Fitting a nanobody to a Clostridium DUF3168 protein

A protein surface that mixes greasy side chains, exposed backbone and charged groups makes conflicting demands on a binder. Covering the greasy parts is favorable, but every polar group stripped of its water needs a new partner. This is the problem posed by our target, a DUF3168 domain-containing protein from Clostridium.

Target sequence: MDIIELVAESLEPLNLDVIYGWYDKNLNDTHITYLEFDNSEGEFANDEATTEEHYITVDLWTKDSSEVTILKKEIKRLLKLGGFFYQDGADQTEPQTDGSILFHITTRWLYEENL

Starting nanobody: QVQLVESGGGLVQPGGSLRLSCAASGFTFSNYPMTWVRQAPGKGPEWIAVIYIHGNTRRTDSTKGRFTISRDNAKNTLYLQMTSLKPEDTALYYCAKIRDGGDITDYDYRGPGTQVTVSS

In silico complex, binder last:
Amino acid sequence: MDIIELVAESLEPLNLDVIYGWYDKNLNDTHITYLEFDNSEGEFANDEATTEEHYITVDLWTKDSSEVTILKKEIKRLLKLGGFFYQDGADQTEPQTDGSILFHITTRWLYEENL
Amino acid sequence: QVQLVESGGGLVQPGGSLRLSCAASGFTFSNYPMTWVRQAPGKGPEWIAVIYIHGNTRRTDSTKGRFTISRDNAKNTLYLQMTSLKPEDTALYYCAKIRDGGDITDYDYRGPGTQVTVSS
Repeated sequence: MDIIELVAESLEPLNLDVIYGWYDKNLNDTHITYLEFDNSEGEFANDEATTEEHYITVDLWTKDSSEVTILKKEIKRLLKLGGFFYQDGADQTEPQTDGSILFHITTRWLYEENL
Repeated sequence: QVQLVESGGGLVQPGGSLRLSCAASGFTFSNYPMTWVRQAPGKGPEWIAVIYIHGNTRRTDSTKGRFTISRDNAKNTLYLQMTSLKPEDTALYYCAKIRDGGDITDYDYRGPGTQVTVSS
């Protein structure tokens, strides 16, 4: 299964914009971006790889502080159901010129694909 | 009430094949990852394979790709196709339901298991 499609399918129940790529400042609403930032060959048989490891960042962008904890929890639950292994994350804030605060919640995942 | 019932085990010669089935009831089968685990006499449980809700799978290295997990959501049934069986594959095989949001080892229900014996 295509990893890009798998992330999108896993997060579909959130009913949010889920975008392959990075933050889009033209999207003022809460949205999710995801990107593969590394991959490697994992297991070998007869000197050929039998698995590929994918490292993916899934990032939540929102100006609504009340959504942060709930959406972060739901993102983790849905990705685990899709077969992604949580690695780590970071919660950041970015003051905006209009006085609002942009919350940026990074989660990083491992997915092991059978070849 | 969740029920998982395995079948398809038995005695088989080395090099043989078996297809294990796990009939599920009491929950919405398609909403949960499902896994196969085996336990040989005198050993701890060994995870074999998992299938996630979108049909993607992972498997243990120790079986070297000889075992294939699959599911039929219309029949509420999980499968394990085993090929090229070896004496070291002799074990009790059971299926388990992964709890919502859990890792592959975080299951809340398992079946009683079906015995697989690989012997000449």

The nanobody's second binding loop, CDR2, makes most of the initial contact, reaching from the target's helical Leu6 and Glu9, across Leu81, Gly82 and Gly83, to strands bearing Phe85, Tyr111 and Glu112. The third loop, CDR3, meets target Arg77. Each mutant of the nanobody is compared with the parent sequence, meaning the best design so far. All structures and outcomes here are computed, and none has been checked by experiment.

N31S + Y52W is predicted to bind more tightly than the starting design. In CDR2, Tyr52 rests on target Gly82 and Gly83, and the broader tryptophan also reaches Leu81 and Phe85. Binder Ile53 gains a backbone hydrogen bond to target Leu81. Glycines leave a flat surface that plausibly suits a large ring, though CDR1 position 31, which only grazes Leu81 before and after, may contribute. Both mutations are kept.

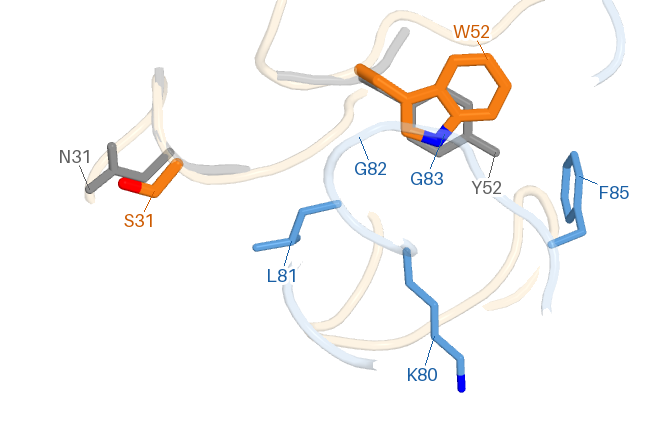
N31S + Y52W near target Leu81, Gly82, Gly83 and Phe85, with old side chains gray, new ones orange and target residues blue. Only one of the repeated predictions is pictured each time, with dashes for its possible hydrogen bonds; the description keeps to bonds found in a majority of the models.

With H54F, the predicted hold on the target is firmer. At this CDR2 position, phenylalanine gives up the histidine's hydrogen bond to target Glu9, but still lies against Leu6, Glu9 and Ser10 and adds Gly82. Nonpolar packing seems worth more here than that bond. Phe54 joins the parent sequence.

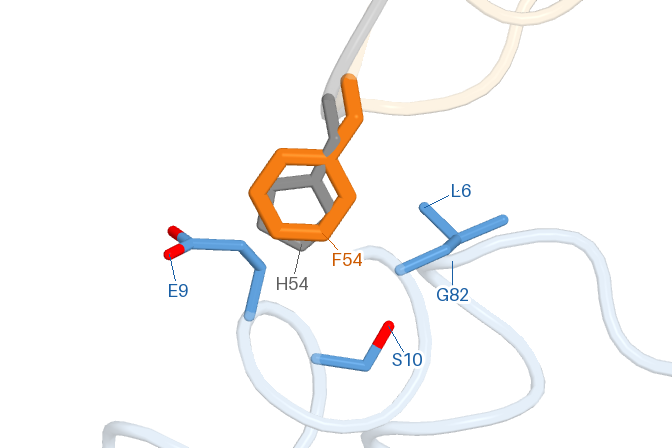
H54F beside target Leu6, Glu9, Ser10 and Gly82.

Modelled with the target, G101W appears to be a weaker binder and is dropped. The CDR3 glycine brushes target Arg77, Lys80 and Leu81, while tryptophan brushes only Lys80. Binder Ile104 also leaves target Phe85, and binder Asn56 shifts its hydrogen bonds, suggesting that the bulk disturbs the fit.

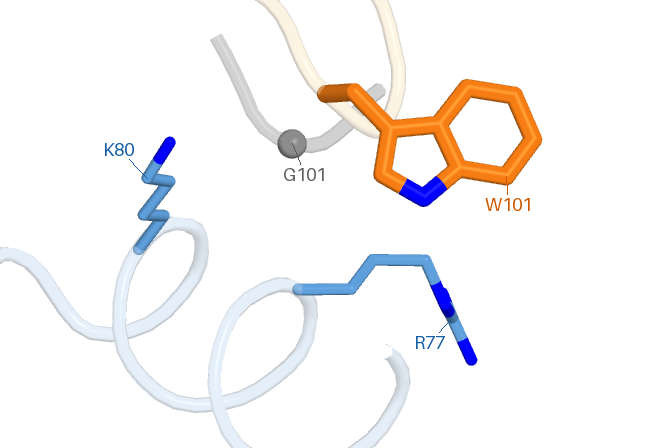
G101W near target Arg77 and Lys80.

F54T + R58K is expected to bind far more loosely than the parent sequence. Threonine hydrogen bonds to the backbone of target Gly82 but loses the ring's contact with Glu9 and Ser10. Further along CDR2, lysine keeps arginine's salt bridge to target Glu112 and loses the one to Glu43. Either mutation could be responsible, and neither is kept.

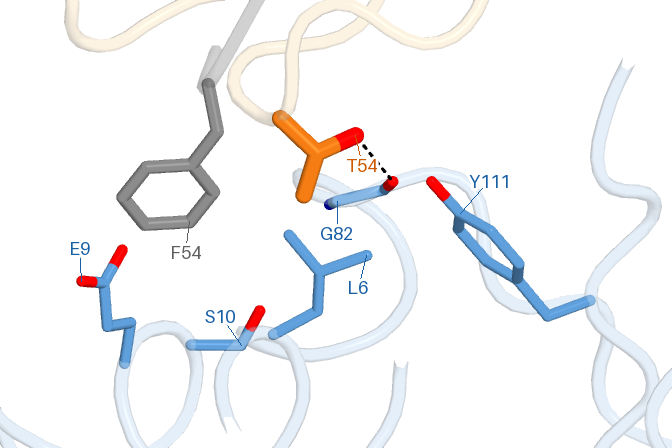
F54T among target Leu6, Glu9, Ser10 and Gly82.

For S31N + G101I, the computed hold is much looser, so the parent sequence stands. Position 31 still skims target Leu81, and isoleucine only skims Lys80. The main losses lie elsewhere: binder Asp100 gives up its salt bridge to target Arg77, and binder Ile53 its backbone bond to Leu81. Replacing the flexible glycine may reshape CDR3.

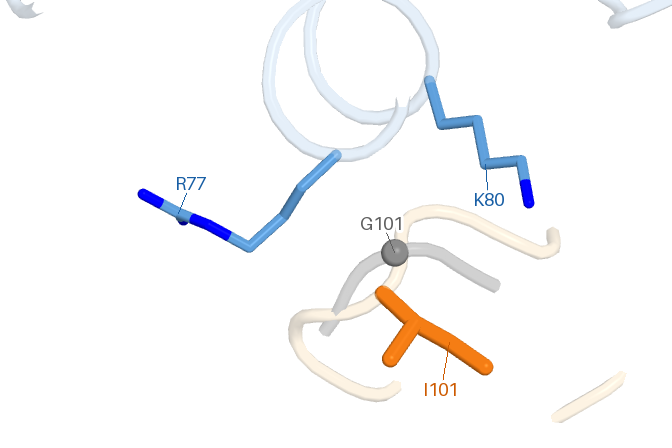
G101I near target Arg77 and Lys80.

W52L + F54Y looks like a far weaker binder when modelled, and is discarded. The parent's rings cover target Gly82, Gly83, Phe85 and the Leu6 helix. The mutant cannot be placed reliably, so contacts cannot tell us whether the lost ring or the added hydroxyl matters more.

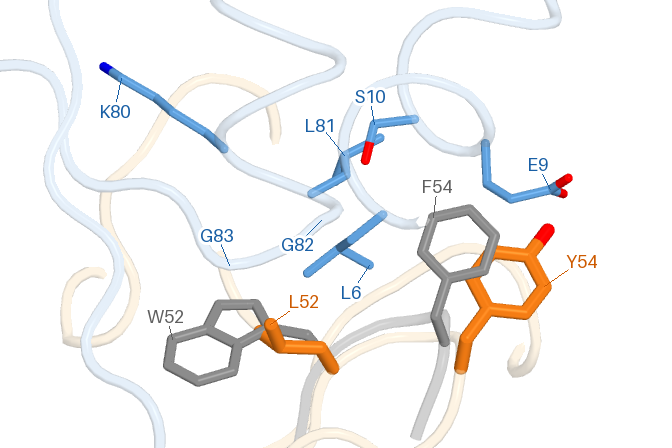
W52L + F54Y laid onto the parent's pose, near target Leu6, Glu9, Leu81 and Gly82.

N56T + I104L is predicted to bind more loosely and is set aside. In CDR2, threonine preserves asparagine's hydrogen bond to target Tyr111 but not the one to the Gly82 backbone, and binder Phe54 also slips off Gly82. In CDR3, leucine touches target Phe85 as isoleucine does. This points toward position 56 without isolating it.

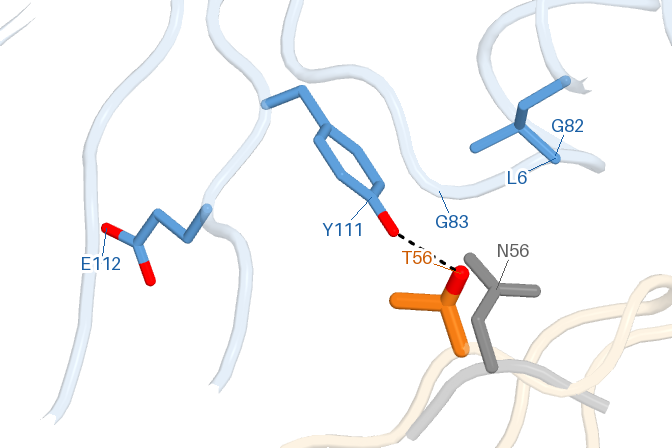
N56T beside target Gly82 and Tyr111.

The modelled hold of W52E + G102E is far looser, and neither mutation is kept. The parent's Trp52 covers target Gly82, Gly83 and Phe85, while its Gly102 in CDR3 lightly meets target Lys80. No dependable arrangement emerges for the mutant, although burying a charge on the uncharged patch under position 52 would likely be costly.

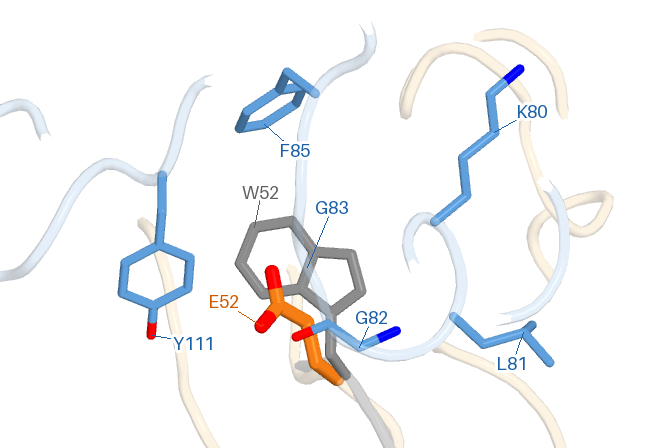
W52E overlaid on the parent's pose, near target Leu81, Gly82, Gly83 and Phe85.

In the modelled complex, F54N seems a much weaker binder, so Phe54 stays. The mutant's placement is too uncertain to describe new contacts. This lone mutation suggests that a small polar amide cannot replace the ring lying against the target's helix.

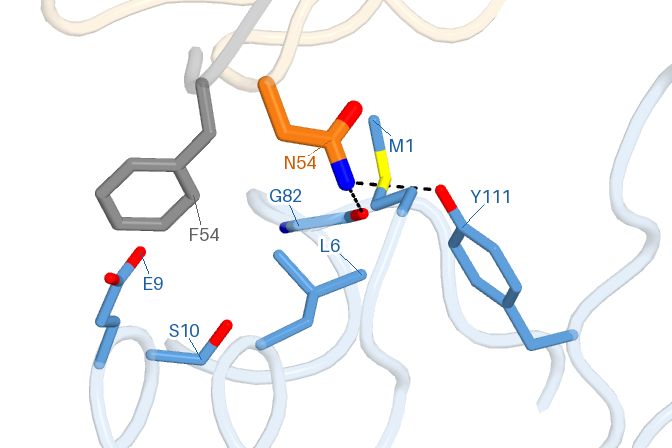
F54N with target Leu6, Glu9, Ser10 and Gly82.

I53A + N56Q is expected to bind far more loosely and is dropped. In the parent's CDR2, Ile53 leans on target Leu81, and Asn56 links target Gly82 and Tyr111. Trimming one and lengthening the other could spoil both fits, but there is no trustworthy structure to show it.

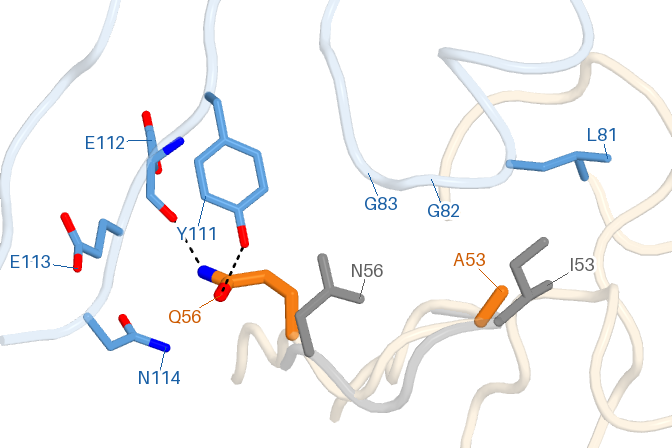
I53A + N56Q near target Leu81, Gly82 and Tyr111.

The predicted hold of R58Y is neither firmer nor looser, and the parent sequence is retained. Arginine's salt bridges to target Glu43 and Glu112 give way to a hydrogen bond with Glu43, while packing against Glu112 persists. A positive charge appears dispensable here, perhaps because water competes for these acids.

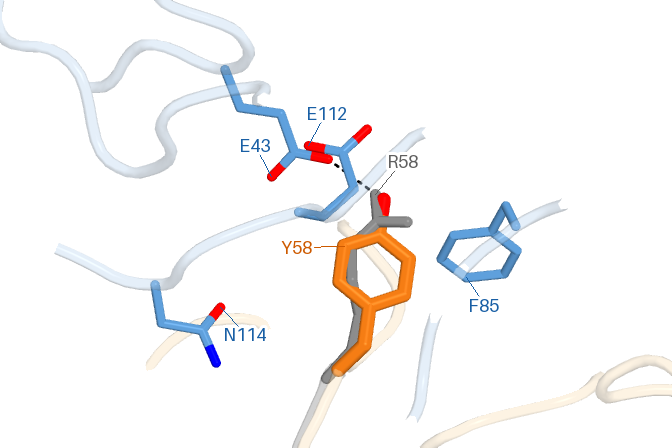
R58Y near target Glu43, Phe85 and Glu112.

Modelled with the target, R58L + T105D appears to be a stronger binder. Leucine forgoes the salt bridges, stays against target Glu112 and adds Phe85, while binder Trp52 picks up target Leu81. Position 105 in CDR3 has no lasting contact before or after. Hydrophobic packing is a plausible explanation, though the aspartate may act indirectly. Both mutations are carried forward.

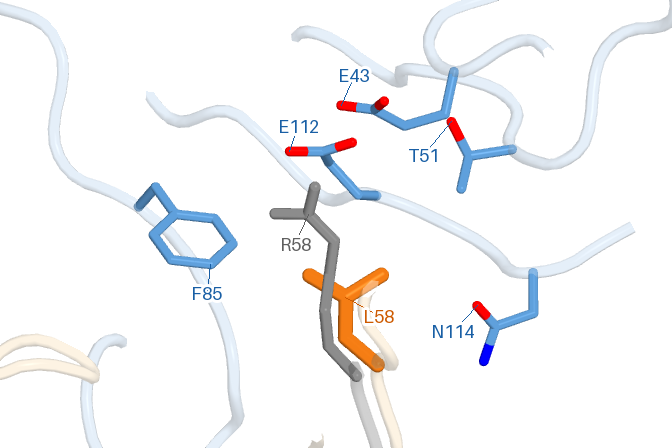
R58L near target Glu43, Phe85 and Glu112.

F54W + D100T is predicted to bind far more loosely and is rejected. Tryptophan gains a hydrogen bond to target Ser10 but loses phenylalanine's contact with Gly82. In CDR3, threonine touches target Arg77 without aspartate's salt bridge, and binder Asp103 loses its own bridge to target Lys80. An oversized ring, lost charge pairing or both could explain it.

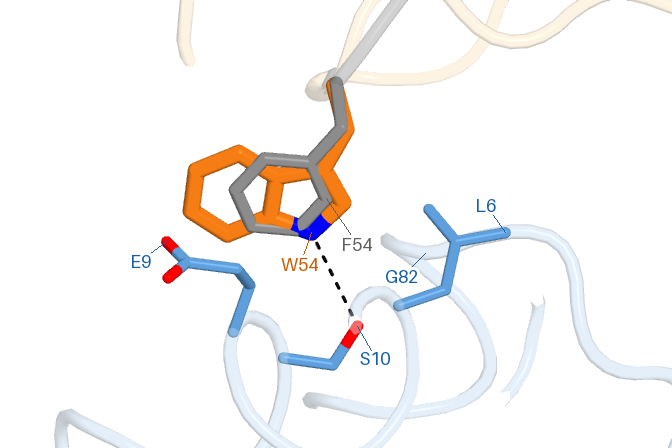
F54W beside target Leu6, Glu9, Ser10 and Gly82.

With F54L + G101R, the computed hold is looser, and the parent sequence stands. Leucine stays against target Leu6, Glu9 and Ser10 but misses Gly82. Arginine only grazes target Lys80, and binder Asp100 parts from target Arg77. Again, a side chain at 101 may unsettle the loop, here with possible charge repulsion too.

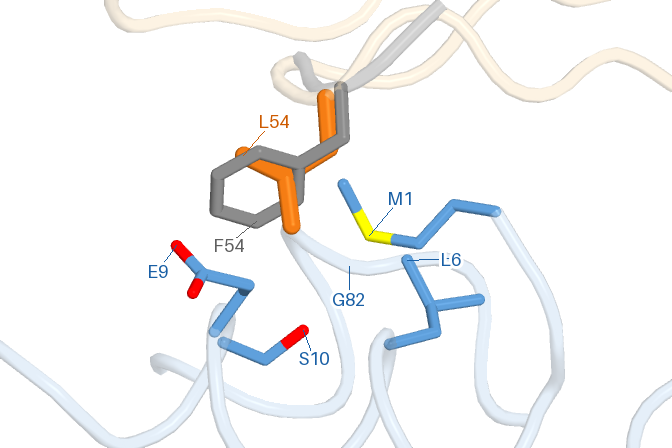
F54L beside target Leu6, Glu9, Ser10 and Gly82.

R59I seems no different as a binder when modelled, and is not adopted. The CDR2 arginine hardly reaches target Asn114 and isoleucine makes no persistent contact, so this position probably contributes little.

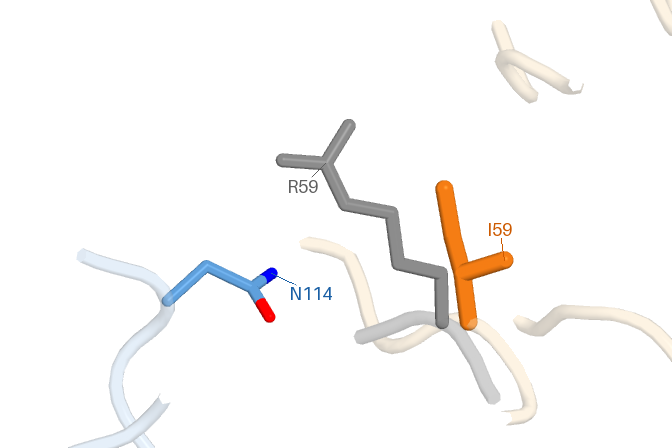
R59I near target Asn114.

S31N + L58V is expected to bind more loosely and is not kept. Position 31 still just brushes target Leu81. The shorter valine loses target Phe85 and scarcely meets Glu112, while binder Asn56 loses its bond to target Tyr111. Reach probably matters at 58, although binder Asn31 may share the blame.

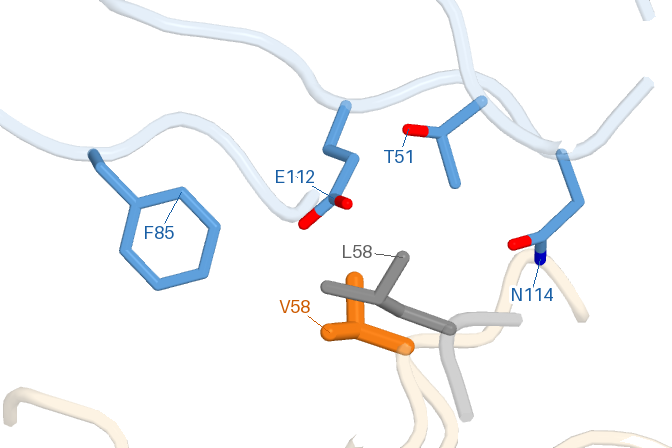
L58V near target Phe85 and Glu112.

The best design overall is N31S + Y52W + H54F + R58L + T105D, with a confidently modelled interface and far better predicted binding than the start.

Final sequence: QVQLVESGGGLVQPGGSLRLSCAASGFTFSSYPMTWVRQAPGKGPEWIAVIWIFGNTLRTDSTKGRFTISRDNAKNTLYLQMTSLKPEDTALYYCAKIRDGGDIDDYDYRGPGTQVTVSS

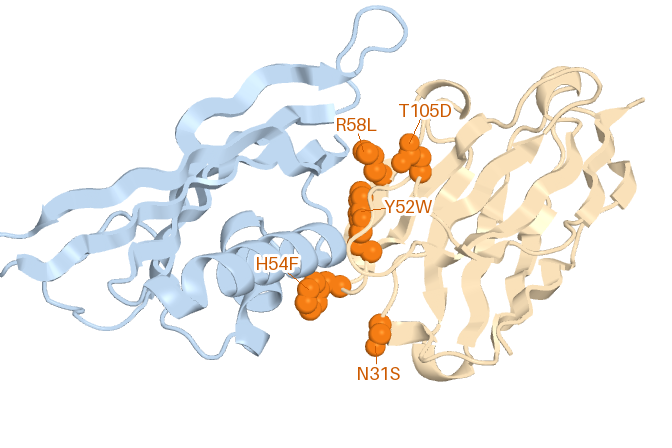
The whole final complex, with the target pale blue, the binder pale orange and the changed side chains as orange spheres.

The predictions favor a binder whose CDR2 carries the interface with well-sized hydrophobic groups: Trp52 over the target's glycines, Ile53 on target Leu81, Phe54 against the target's Leu6 helix, and Leu58 reaching target Phe85. Around these, they favor binder Asn56 hydrogen bonding to target Gly82 and Tyr111, and the CDR3 acids Asp100 and Asp103 pairing with target Arg77 and Lys80. Single mutations argue most clearly against a small polar residue at 54 or bulk at 101. Paired mutations suggest, less certainly, avoiding the loss of the ring at 52, a resized side chain at 56, a short one at 58 or a neutral one at 100.